# Fitting an antibody to a charged surface of a phage connector protein

Charged and polar side chains are comfortable in water, and a binder that covers them must replace the interactions they lose. The phage gp6-like head-tail connector protein from Ligilactobacillus posed this problem with a largely helical site that mixed acidic, basic and nonpolar groups. All structures and binding outcomes described here were computed by prediction, not measured in a laboratory.

Target sequence: MANLADLKLSLRLDGDTDDALLKGYLATAESYIKNAVAEDAPDDFWTRVDVNDLANTATLALAATYYNNRQVVTTTTVNPIDLTLSAIIGTLRGKYSRYQEEASADG

Starting antibody Fv: VH: EVQLLESGGGLVQPGGSLRLSCAASGFTFDDHEMSWVRQAPGKGLEWVSSIISSGDITYYADSVKGRFTISRDNSKNTLYLQMNSLRAEDTAVYYCARIPSYRRYGGAQLDVWGQGTTVTVSS VL: QAVLTQPASLSASPGASASLTCTLRSGINVGKYFIYWYQQKPGSPPQYLLRYHSDSMKQQGSGVPSRFSGSKDASANAGILLISGLQSEDEADYYCMILHSYARVFGGGTKLTVL

Antibody residues are marked HC (heavy chain) or LC (light chain), and unmarked residues belong to the target. Numbering is sequential along each chain. Every step began from the current lead, initially the starting antibody.

## The light-chain aromatic residues

Step 1 combined HC Y105N with LC Y102R. HC Y105 had grazed target E102, while LC Y102 had rested on T47 and hydrogen-bonded to N52 and the M1 backbone. The variant was predicted to bind far worse. No reliable pose emerged, so the damage could not be traced to either lost ring.

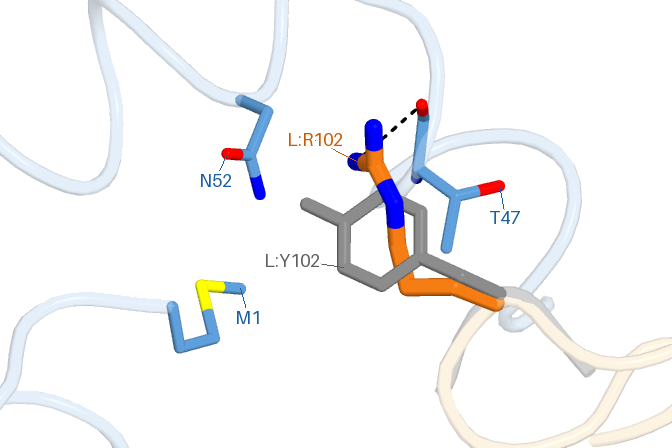
LC Y102R is shown with the old side chain in gray, the new in orange, and target M1, T47 and N52 in blue. Only one of the repeated predictions is pictured each time, with dashes for its possible hydrogen bonds; the text goes by what most predictions agree on, which may be fewer bonds.

Step 2 paired LC F34Y with LC H100F. The phenylalanine had lain against target P42, D44 and Y99, and the histidine had brushed D43. This pair greatly underperformed the current lead in silico. Without a trustworthy pose, the cause remained open.

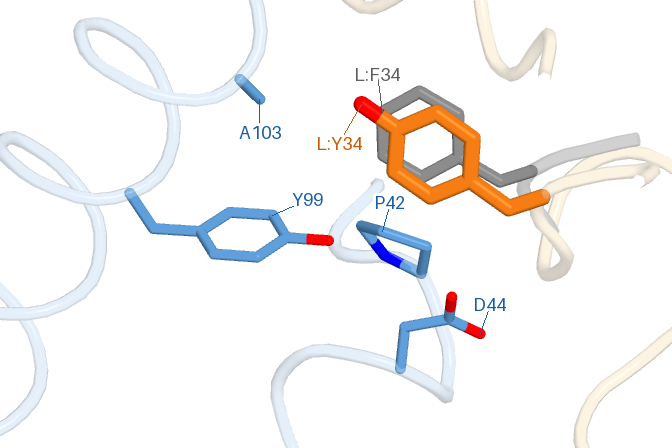
LC F34Y appears with target P42, D44, Y99 and A103.

Step 3, LC Y102F, removed the hydroxyl from the tyrosine that contacted target M1, T47 and N52. The variant was predicted to bind better and became the current lead. The ring packed against T47 and N52 without either hydrogen bond, suggesting that those bonds had not repaid the cost of taking the hydroxyl out of water.

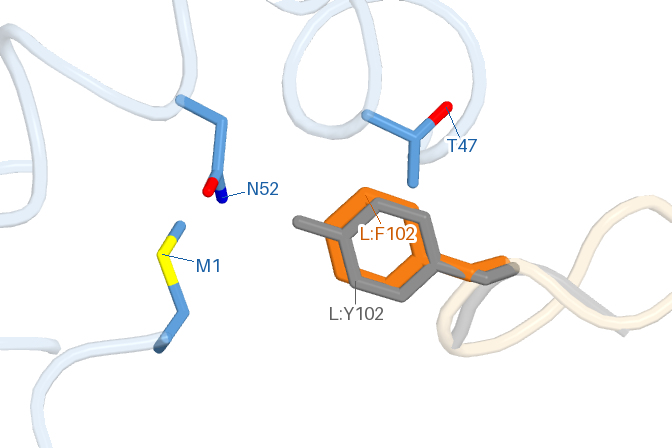
LC Y102F is drawn beside target M1, T47 and N52.

## The heavy-chain CDR3 loop

Step 4 introduced HC Y105T, where the tyrosine now lacked a steady contact, and LC Y33N, where the ring had leaned on target D43. Predicted binding was about the same. The threonine skimmed R48 and E102, and the asparagine P42 and D43. A new backbone hydrogen bond between LC K58 and target A103 may have offset reduced packing and the loss of the LC K32 salt bridge to D40.

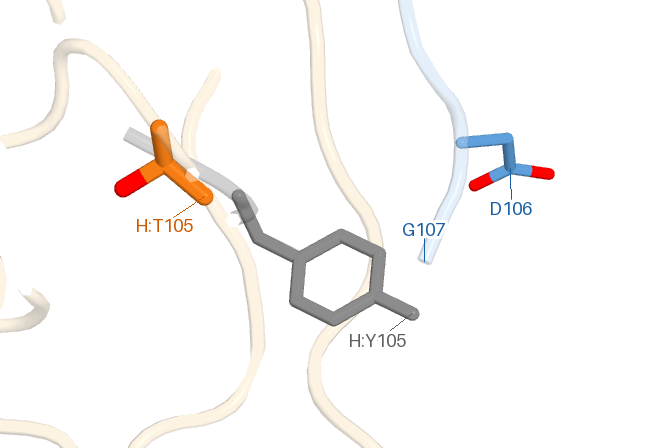
HC Y105T appears with target D106 and G107.

Step 5 enlarged the same unengaged tyrosine through HC Y105W. In silico, the variant only matched the current lead. Tryptophan reached target D44, R48, Y99 and A103, while the LC K32 salt bridge disappeared. Extra contact had brought no net predicted benefit.

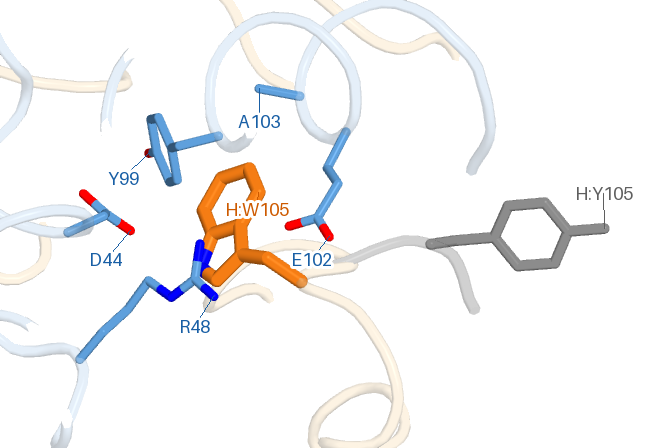
HC Y105W is shown with target D44, R48, Y99, E102 and A103, the old binder overlaid on the new pose.

Step 6 tried a smaller ring there, HC Y105H. Again predicted binding hardly moved. Histidine merely grazed target E102, probably too lightly to matter, and the step 3 design remained the current lead.

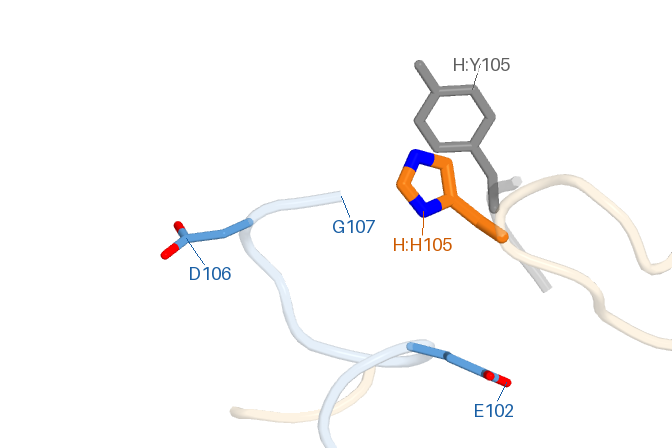
HC Y105H is drawn with target E102, D106 and G107.

## The light chain along the acidic patch

Step 7 joined LC G31S to LC K32N. The glycine had brushed target D40, while the lysine had formed a salt bridge with D40 and a backbone hydrogen bond with D43. The pair performed on a par with the current lead in silico. Serine hydrogen-bonded to D40, asparagine kept the backbone bond, and LC K58 bonded to the A103 backbone, so the polar contacts seemed roughly interchangeable.

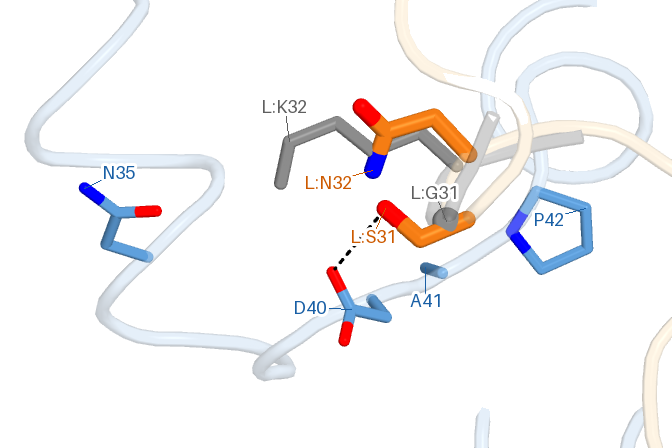
LC G31S and LC K32N appear with target N35, D40, A41 and P42.

In step 8, LC L99K replaced a leucine nestled against target D44 and T47. Predicted binding was essentially unchanged. Lysine hydrogen-bonded to T47 without forming a salt bridge to D44, apparently an even trade for the packing.

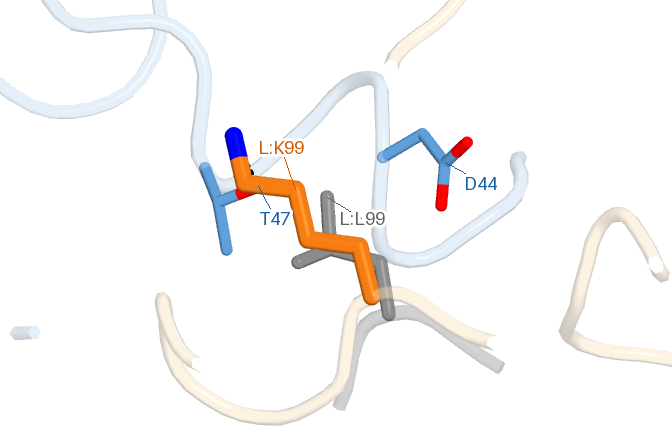
LC L99K is shown beside target D44 and T47.

Step 9 tested LC K32N alone, removing the charge that paired with target D40. The variant was predicted to bind about equally well. The backbone bond to D43 survived, and the bond from LC K58 to target A103 reappeared. The salt bridge therefore seemed replaceable even without the neighboring serine.

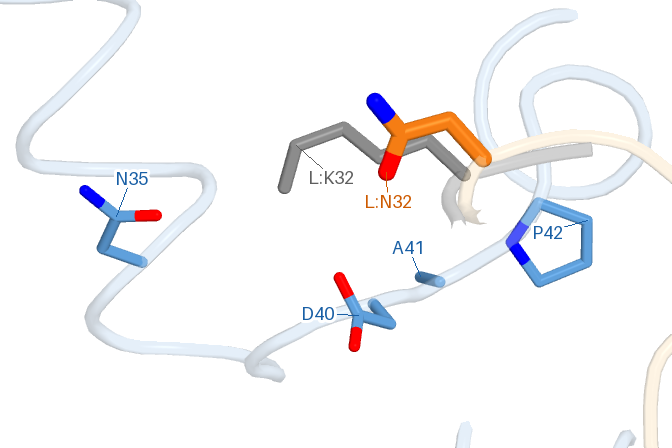
LC K32N is drawn with target N35, D40, A41 and P42.

Step 10 combined LC Y33I and LC F34Y, whose original rings had covered target D43 and the P42 and D44 pair, respectively. The design underperformed severely in silico. Both replacements kept those contacts, and LC M57 gained one with P42. However, the LC K32 salt bridge vanished, as did hydrogen bonds from LC H53 to target D40 and LC S101 to target D43. An added hydroxyl at LC 34 might have disturbed the fit both here and in step 2, but that mutation was never tested alone.

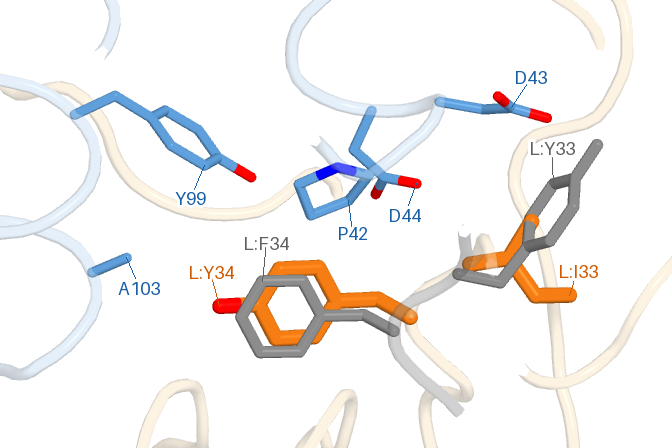
LC Y33I and LC F34Y appear with target P42, D43, D44, Y99 and A103.

Step 11 made LC K32R and LC M57L, changing the lysine that engaged target D40 and D43 and a methionine lying against Y99, Q100 and A103. Predicted binding held level, so the step 3 design was retained. Arginine exchanged the salt bridge for a hydrogen bond to N35, and leucine touched P42, Q100 and A103. LC S56 and LC Q59 also reached target S104 and D106, respectively. Leucine probably preserved methionine's nonpolar role.

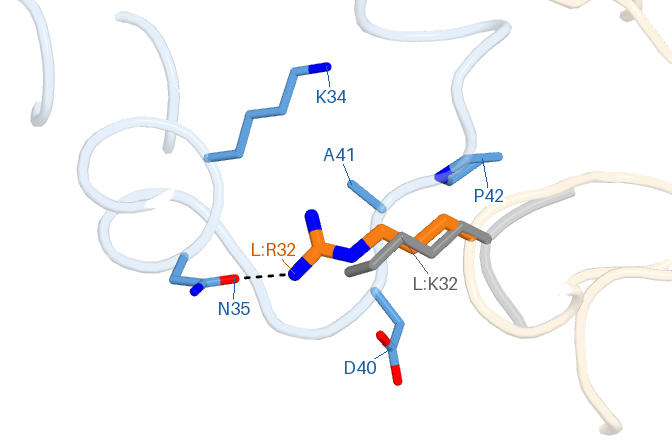
LC K32R is shown with target K34, N35, D40, A41 and P42.

## Both chains around the target helices

Step 12 brought together HC Y102E and HC Y105W. The first tyrosine had only brushed target R48, and the second had no stable partner. This variant outperformed the current lead in silico and replaced it. Tryptophan now lay among F45, R48, V51, K95, R98, Y99 and E102, with a backbone hydrogen bond to E102, and HC R104 gained a backbone hydrogen bond to R48.

The glutamate itself scarcely touched R48. Because tryptophan alone had been neutral, HC Y102E may have helped the loop settle near the basic target residues, although it was not tested separately.

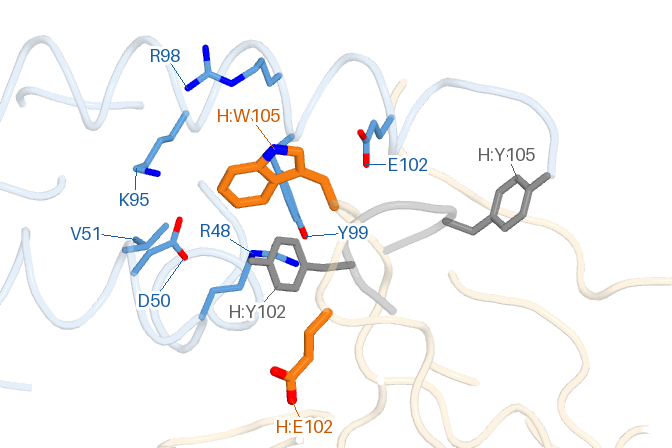
HC Y102E and HC Y105W appear with target R48, D50, V51, K95, R98, Y99 and E102, the old binder overlaid on the new pose.

Step 13, LC G31F, added a ring where glycine had skimmed target D40. The variant was predicted to bind neither better nor worse and was set aside. Phenylalanine made the same marginal contact, apparently finding little surface to cover.

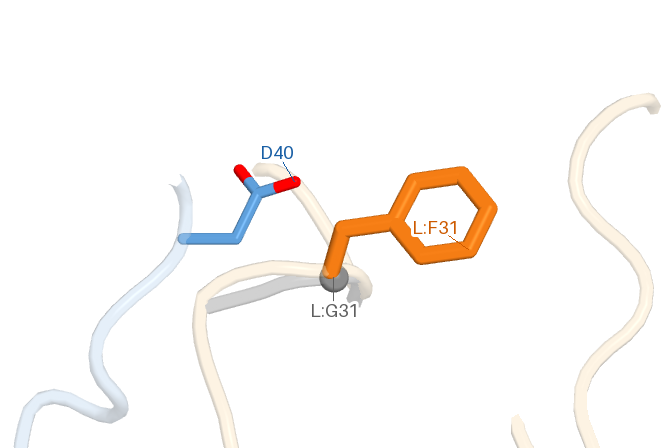
LC G31F is drawn beside target D40.

Step 14, LC M57R, put a charge in place of the methionine touching target Y99, Q100 and A103. The variant was predicted to bind far worse. Arginine formed a salt bridge with D40, hydrogen-bonded to Y96 and the D40 backbone, and touched P42. Meanwhile, HC W105 traded F45 and V51 for D44 and A103, and HC R104 lost its bond to R48. The new polar contacts probably could not repay the lost packing and the disturbed heavy-chain fit.

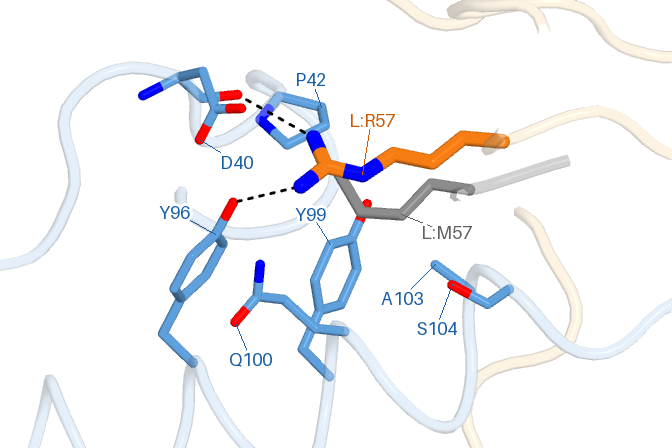
LC M57R appears with target D40, P42, Y96, Y99, Q100, A103 and S104.

Step 15, LC F102Y, returned the hydroxyl to the ring resting on target T47 and N52. It underperformed the current lead in silico. Hydrogen bonds to N52 and the M1 backbone returned, with added packing on M1, supporting the inference that this hydroxyl cost more than its contacts earned.

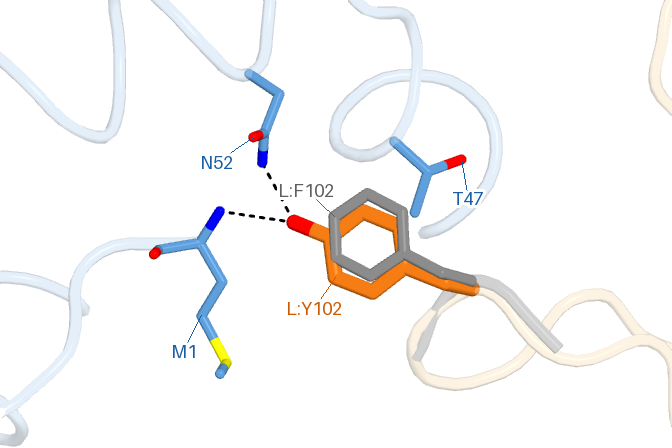
LC F102Y is shown with target M1, T47 and N52.

Step 16 combined HC W105Y with HC A108S. The tryptophan had spanned the surface around target R48 and Y99, whereas alanine had hardly reached D44. The pair was predicted to bind better and was kept. Tyrosine packed against R48, D50, K95, R98, Y99 and E102, hydrogen-bonded to D50 and K95, and made backbone bonds to E102 and A103. Serine hydrogen-bonded to D44, and LC Q59 gained contact with S104. Both hydroxyls seemed to have found suitable charged partners, but their contributions could not be separated.

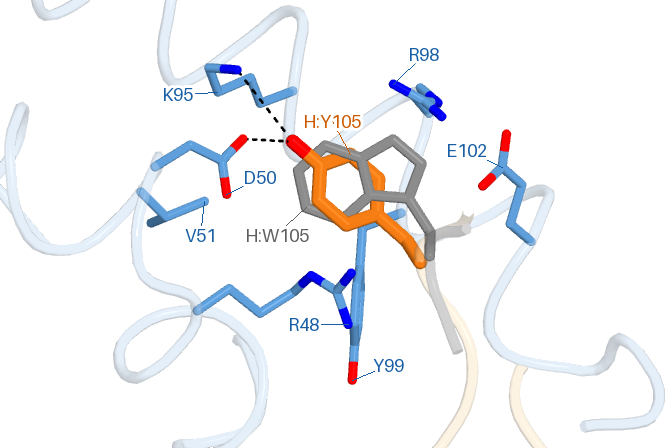
HC W105Y is drawn with target R48, D50, V51, K95, R98, Y99 and E102.

## The interface as a whole

The step 16 design was the best overall, with a confidently modelled interface, and was predicted to bind far better than the start. It carried HC Y102E, HC A108S and LC Y102F, with HC 105 back at its original tyrosine.

Final antibody Fv: VH: EVQLLESGGGLVQPGGSLRLSCAASGFTFDDHEMSWVRQAPGKGLEWVSSIISSGDITYYADSVKGRFTISRDNSKNTLYLQMNSLRAEDTAVYYCARIPSERRYGGSQLDVWGQGTTVTVSS VL: QAVLTQPASLSASPGASASLTCTLRSGINVGKYFIYWYQQKPGSPPQYLLRYHSDSMKQQGSGVPSRFSGSKDASANAGILLISGLQSEDEADYYCMILHSFARVFGGGTKLTVL

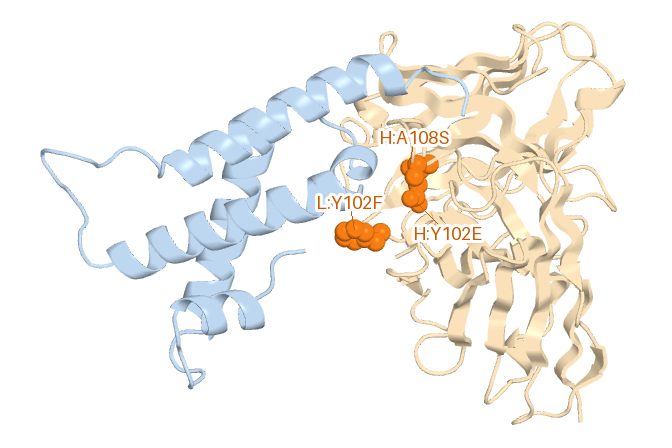
The final complex shows the target in pale blue, the binder in pale orange, and side chains differing from the start as orange spheres.

On the heavy chain, the predictions favored an aromatic residue at HC 105, seated among target R48, K95, R98 and Y99 and accompanied by glutamate at HC 102. The best combination used tyrosine at HC 105, with serine at HC 108 bonding to target D44.

On the light chain, they favored phenylalanine at LC 102 against target T47 and N52, and a nonpolar methionine or leucine at LC 57. LC F34 covered target P42 and D44, surrounded by hydrogen bonds from LC Y36, LC H53 and LC S101 to the acidic patch. LC 31, LC 32 and LC 99 tolerated the replacements tried.

The predictions argued against arginine at LC 57, tyrosine at LC 102 and, less certainly, tyrosine at LC 34. The pairing of HC Y105N with LC Y102R was also disfavored. Even on this charged surface, an added salt bridge or hydrogen bond did not by itself ensure better predicted binding.